The target was the putative heme-binding protein HQ_1094A (ABM domain) from *Haloquadratum walsbyi*.

Target sequence: GTMGMFYTVKSEYRGEFNDTFDTVGGILTEMDGHQQTDLMINLEDENDMFISSQWDAREDAMSFFRSDEFSETVEWGRDVLSERPRHVF

Starting minibinder sequence: SEDEEAPKGTIFVAAELFKEIISKAKDILKELRELAKKDEDEAVEEAAKVFKRRYGDILKEIKKEHPDSDVEEELKEMIRKVLREIN

Modelled complex:
């Protein structure tokens, strides 16, 4: 299953957001059931981002999103995002 | 709701490609510093021309994935934002 999420990042935290994505991406590459996670940026608005995450099964994705590691990312995200994340699917 | 979807015609590119595009645009704008100080619109147009000349392969890949979008106009808008951030 595929999960997608739109983010609006505060301008001063764009670099930090990208660095965090790279760190989480490294963790994801070692997780069972993970296929691919991509960060996309709106060419017109660099604060407007989209993350697409592909998994073998929805349950595998939910296991990651319930993990302690993702909870830490959510806490950090509250400081760096100007809007609440919005998801599709 | 509309907030949960990208607007139609929006060009989202991979973050690594975006970083490359921004870096190359900044380098071009530094070469055009005197023009950029005098005339923002002309500097954006010239930087877009230089970008197309040097990195046309990048634009072809974006156009392939976004055939209904005006990639050149989106590039100019991105360049304008970069110019305003440098100044």
């Amino acid at each position: 299953g595929t999960m997608g999420m739109f983010y609006t990042v505060k301008s001063e935290y764009r670099g930090e957001f990208n660095d965090t994505f790279d760190t989480v991406g490294g963790i994801l590459t070692e997780m069972d059931g993970h296929q691919q996670t991509d960060l996309m940026i709106n060419l017109e608005d660099e604060n407007d981002m989209f993350i697409s995450s592909q998994w073998d099964a929805r349950e595998d994705a939910m296991s990651f999103f319930r993990s302690d590691e993702f909870s830490e990312t959510v806490e950090w995200g509250r400081d760096v995002l100007s809007e609440r994340p919005r998801h599709v699917f | 709701s509309e907030d949960e979807e990208a607007p139609k015609g929006t060009i989202f590119v991979a973050a690594e490609l975006f970083k490359e595009i921004i870096s190359k645009a900044k380098d071009i704008l530094k070469e055009l510093r005197e023009l950029a100080k005098k005339d923002e619109d002309e500097a954006v147009e010239e930087a877009a021309k230089v970008f197309k000349r040097r990195y046309g392969d990048i634009l072809k890949e974006i156009k392939k994935e976004h055939p209904d979008s005006d990639v050149e106009e989106e590039l100019k808008e991105m360049i304008r934002k970069v110019l305003r951030e440098i100044n």

All structures described here, and all gains, losses and neutral effects, were computed rather than measured.

## Trial 1: E4S+A14Y+A15F

In the starting binder, the first baseline, Glu4 (helix 1) grazed target Phe6 and Arg86 through Val88, and Ala14 (strand 1) grazed Leu39 and Met40. Binder Ala15 (helix 2) lay against target Leu39 and Ile41, hydrogen-bonding backbone to backbone with Leu39. E4S+A14Y+A15F yielded a binder predicted to grip the target far less firmly than the baseline. It could not be placed reliably; a new ring may have crowded the interface, but no single mutation could be blamed.

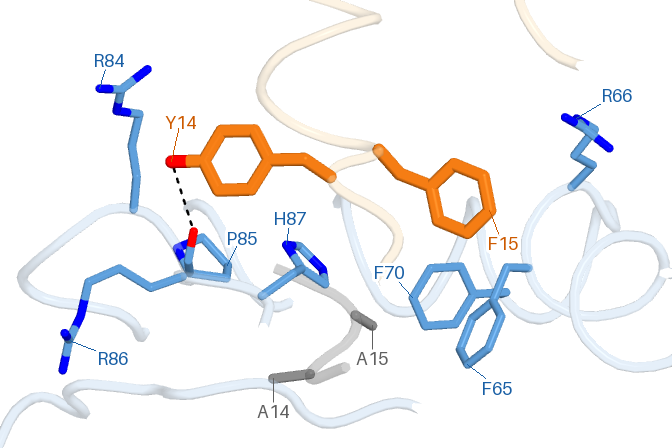
A14Y and A15F, with the old binder overlaid on the new pose, near target Phe65, Arg66, Phe70 and Arg86 (old side chains gray, new orange, target residues blue). Here and below, any dashes link polar atoms that lie close in one sampled model; a bond that most other predictions lack is treated as absent in the text.

## Trial 2: E74P

Binder Glu74 (helix 5) rested against the like-charged target Glu44. With E74P, predicted affinity climbed, and the variant became the baseline. Pro74 touched both Leu43 and Glu44 of the target, probably replacing repulsion with nonpolar contact.

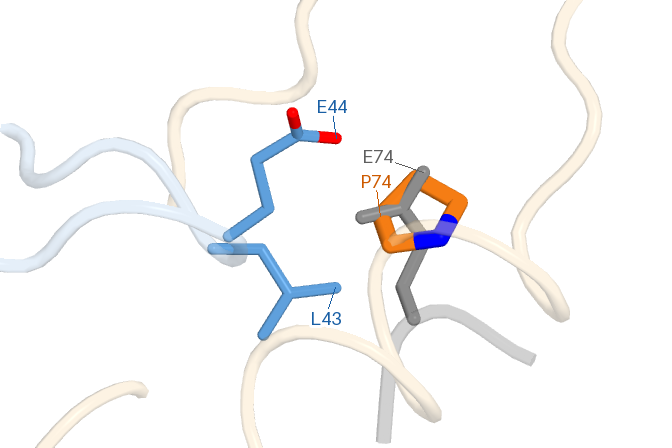
E74P beside target Leu43 and Glu44.

## Trial 3: K81N

Binder Lys81 (helix 5) hydrogen-bonded to the backbone of target Glu44. The prediction was that K81N might well bind slightly more tightly, and it was carried forward. Asn81 made the same bond, so the contacts left the small gain unexplained.

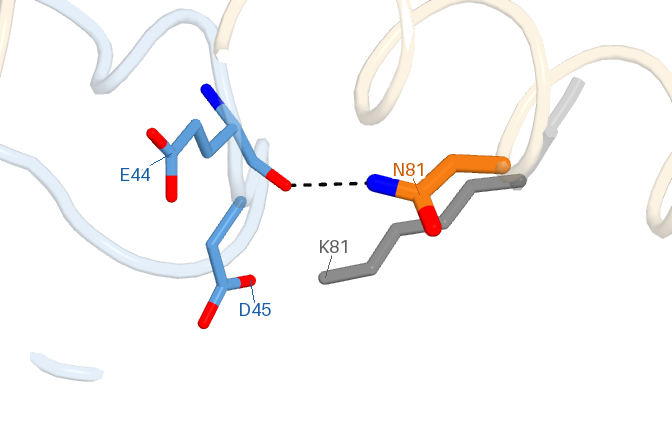
K81N beside target Glu44 and Asp45.

## Trial 4: I21A+P74R+E85Y

Binder Ile21 (helix 2) and Pro74 both touched target Leu43, with Pro74 also meeting Glu44. Binder Glu85 (helix 5) formed a salt bridge with target Arg14, close to Glu46. Together, the mutations yielded a binder expected to grip far less firmly, and they were dropped. No dependable binding arrangement emerged. Lost packing around Leu43 was one plausible cause.

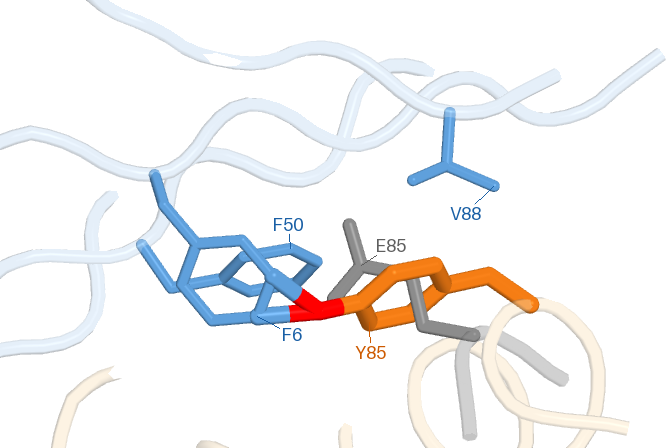
E85Y, with the old binder overlaid on the new pose, near target Phe6, Phe50 and Val88.

## Trial 5: E73K

Binder Glu73 (helix 5) had no lasting contact with the target. With E73K, computed affinity was preserved, and the baseline stood. Lys73 likewise stayed off the target, and a contact between binder Glu4 and target Arg86 lapsed without evident cost.

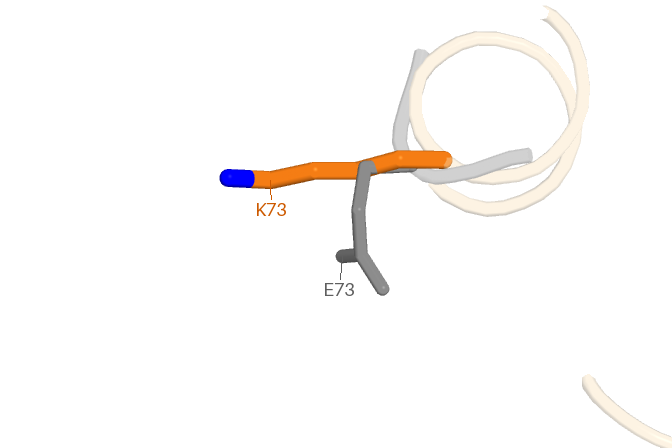
E73K, with no target residue close enough to draw.

## Trial 6: D3I

In the baseline, binder Asp3 (helix 1) had no consistent partner. Taken alone, D3I was predicted to bind about as tightly and was not retained. Ile3 reached target Phe89, a gain perhaps offset as binder Pro74 left target Leu43 and binder Glu85 lost its salt bridge.

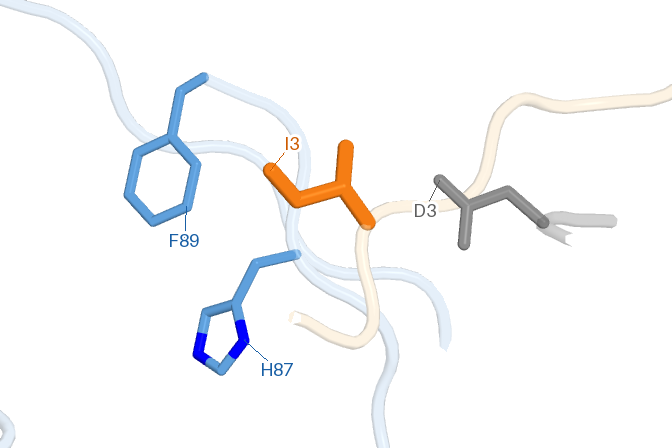
D3I, with the old binder overlaid on the new pose, near target His87 and Phe89.

## Trial 7: I11Y

Binder Ile11 (strand 1) engaged target Leu43 through both backbone hydrogen bonding and packing. I11Y yielded a binder modelled to grip less firmly, and it was set aside. Tyr11 kept the backbone bond but leaned on target Glu44 instead. Losing the aliphatic contact with leucine apparently outweighed new hydrogen bonds from the binder's N-terminus to target Glu83 and Arg86.

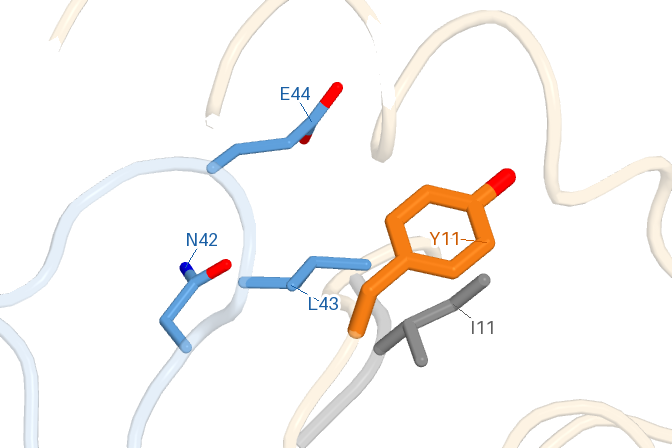
I11Y beside target Asn42, Leu43 and Glu44.

## Trial 8: V13I

Binder Val13 (strand 1) paired with the backbone of target Ile41. With V13I, predicted affinity held level, leaving the baseline unchanged. Ile13 kept the pairing, which presumably depended little on one extra side-chain carbon.

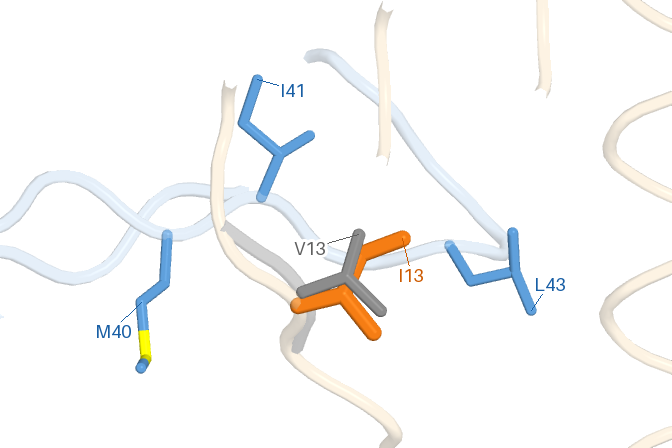
V13I beside target Met40, Ile41 and Leu43.

## Trial 9: A14F

Binder Ala14 only brushed target Leu39 and Met40. On its own, A14F was predicted to bind far less tightly and was discarded. Its position on the target was uncertain. A ring here probably obstructed strand pairing, which could also account for the result of the A14Y-containing variant in trial 1.

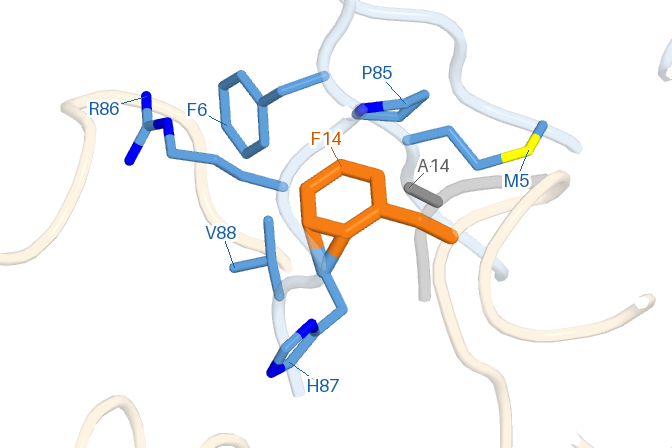
A14F, with the old binder overlaid on the new pose, near target Met5, Phe6 and Pro85 through Val88.

## Trial 10: D3I+A14S+I22K

Binder Asp3 and Ile22 (helix 2) lacked stable target contacts, while Ala14 skimmed target Leu39 and Met40. The combination yielded a binder predicted to grip more firmly, and all three mutations entered the baseline. Ile3 found no regular partner and Ser14 behaved like alanine, but Lys22 lay against target Glu46 and formed a salt bridge with it, despite the nearby target Arg14. That bridge was the likeliest explanation, although no variant isolated it.

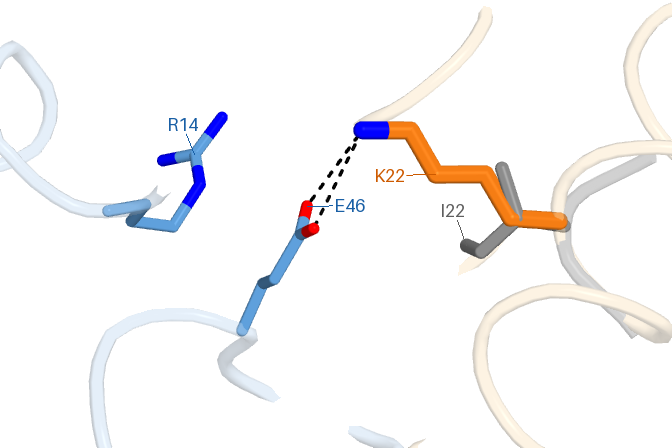
I22K beside target Arg14 and Glu46.

## Trial 11: F12M+F18M+E77N

Binder Phe12 (strand 1) nestled among target Phe6, Met40 through Asn42, and Asp48 through Phe50. Binder Phe18 (helix 2) covered target Ile41, Leu43 and Glu46, and binder Glu77 (helix 5) touched target Glu44. With these mutations, computed affinity slipped slightly, and none was kept. Met12 lost target Phe6 and Asp48, Met18 lost Glu46, and Asn77 added a hydrogen bond to Glu44. Flexible methionines may have covered the surface less fully than the rings.

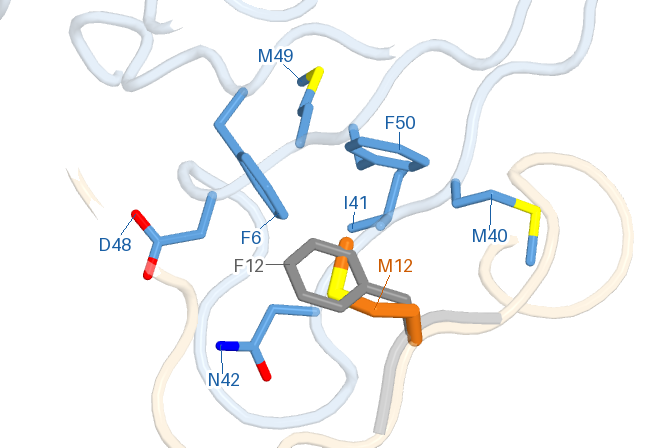
F12M among target Phe6, Met40 through Asn42, and Asp48 through Phe50.

## Trial 12: E4K

Binder Glu4 now formed a salt bridge with target Arg86. By prediction, the E4K variant might well bind as tightly as the baseline, which stayed in place. Lys4 hydrogen-bonded to Arg86 through the backbone, suggesting that the charge pair was dispensable.

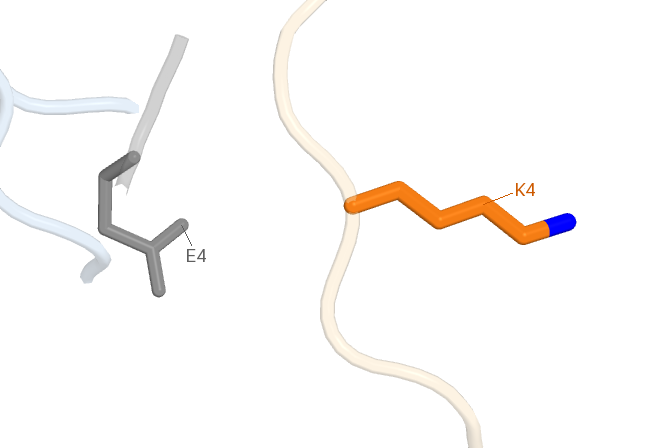
E4K, with the old binder overlaid on the new pose and no target residue close enough to draw.

## Trial 13: P7I

Binder Pro7 (helix 1) made no persistent target contact. P7I yielded a binder expected to grip more firmly, and it became the baseline. Ile7 settled against target Phe6 and Phe50, while binder Ile3 gained target Thr2, Gly4 and Phe50. The branched nonpolar side chain probably suited this aromatic patch, and removing proline may have helped the helix lie along it.

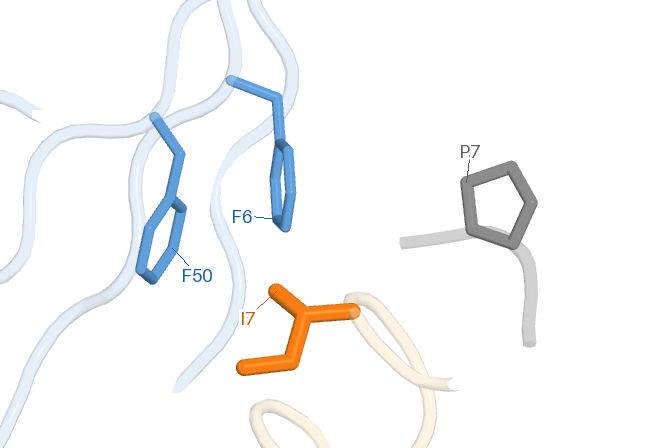
P7I, with the old binder overlaid on the new pose, near target Phe6 and Phe50.

## Trial 14: A15Y

Binder Ala15 touched target Leu39 and Ile41 and bonded to the Leu39 backbone. With A15Y, modelled affinity was preserved, and the baseline kept alanine. Tyr15 retained those interactions and reached target Asn18, though some packing elsewhere lapsed. Room for a ring here pointed further to position 14 as the difficulty in trial 1.

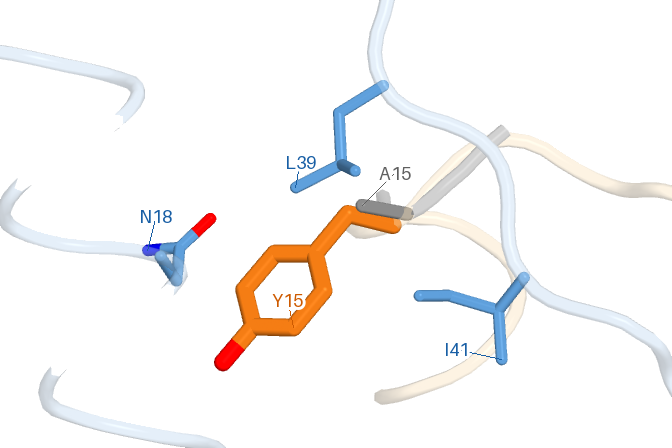
A15Y beside target Asn18, Leu39 and Ile41.

## Trial 15: E85Y

Binder Glu85 bridged to target Arg14 while lying near the like-charged Glu46. Taken alone, E85Y was predicted to bind about as tightly and was not adopted. Tyr85 had no sustained target contact, so the lost attraction and repulsion may have cancelled. This implicated I21A, P74R or the combination in trial 4, albeit on a different baseline.

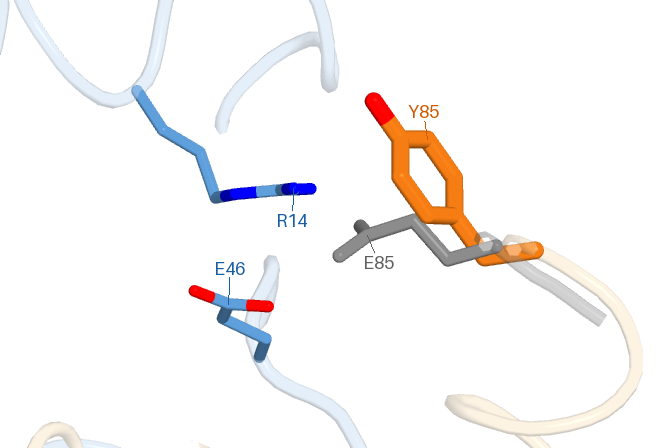
E85Y beside target Arg14 and Glu46.

## Trial 16: I62A

Binder Ile62 (helix 4) did not consistently touch the target. I62A yielded a binder computed to grip less firmly, and it was rejected. Ala62 was equally uninvolved, yet binder Ile3 lost its packing against target Phe89, as did binder Lys22 against target Glu46. The smaller side chain may have loosened the binder's own fold.

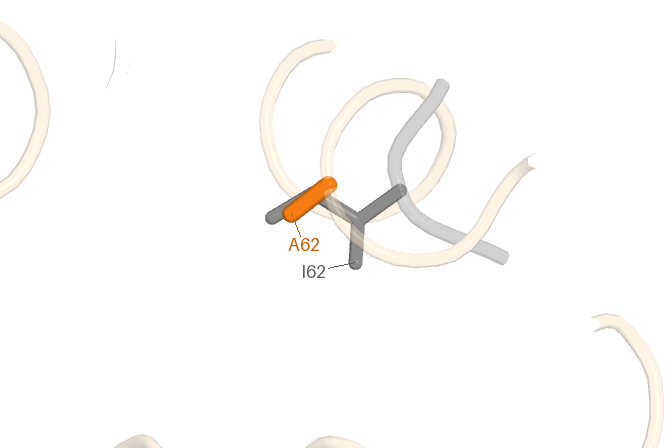
I62A, with no target residue close enough to draw.

## Trial 17: A6E

Binder Ala6 (helix 1) sat against target Phe6. With A6E, predicted affinity was essentially unchanged, and the baseline remained. Glu6 kept that contact and added a salt bridge to target Arg86, perhaps offset as binder Ile3 and Phe12 parted from target Phe89 and Phe6, respectively.

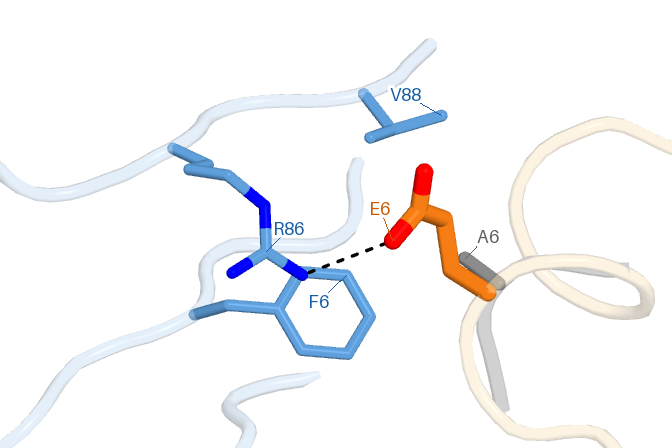
A6E beside target Phe6, Arg86 and Val88.

## The design and its interface

The best design carried D3I+P7I+A14S+I22K+E74P+K81N and was predicted to bind far more tightly than the start, with a confidently modelled interface.

Final sequence: SEIEEAIKGTIFVSAELFKEIKSKAKDILKELRELAKKDEDEAVEEAAKVFKRRYGDILKEIKKEHPDSDVEEPLKEMIRNVLREIN

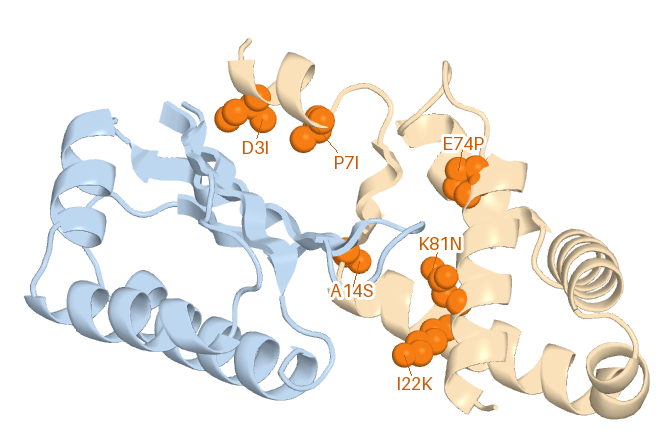
The whole final complex, with the target pale blue, the binder pale orange and side chains that differ from the start as orange spheres.

The predictions favored a binder whose residues 11, 13 and 15 paired backbone to backbone with target Leu43, Ile41 and Leu39. Nonpolar side chains surrounded this pairing: binder Ile11, Phe18, Ile21, Pro74 and Met78 gathered around target Leu43, while binder Ile7 and Phe12 covered target Phe6 and Phe50. Single mutations supported isoleucine at 7 and 11, proline over glutamate at 74 and, slightly, asparagine at 81. Support for aromatic rings at 12 and 18, and for a lysine at 22 facing target Glu46, came only from combined mutations.

The predictions disfavored a bulky ring at binder position 14, where alanine and serine fitted, as well as tyrosine at 11 and trimming Ile62 to alanine. The changes of charge tried at binder positions 4, 6, 73 and 85, and larger side chains at 13 and 15, were tolerated but offered no predicted advantage.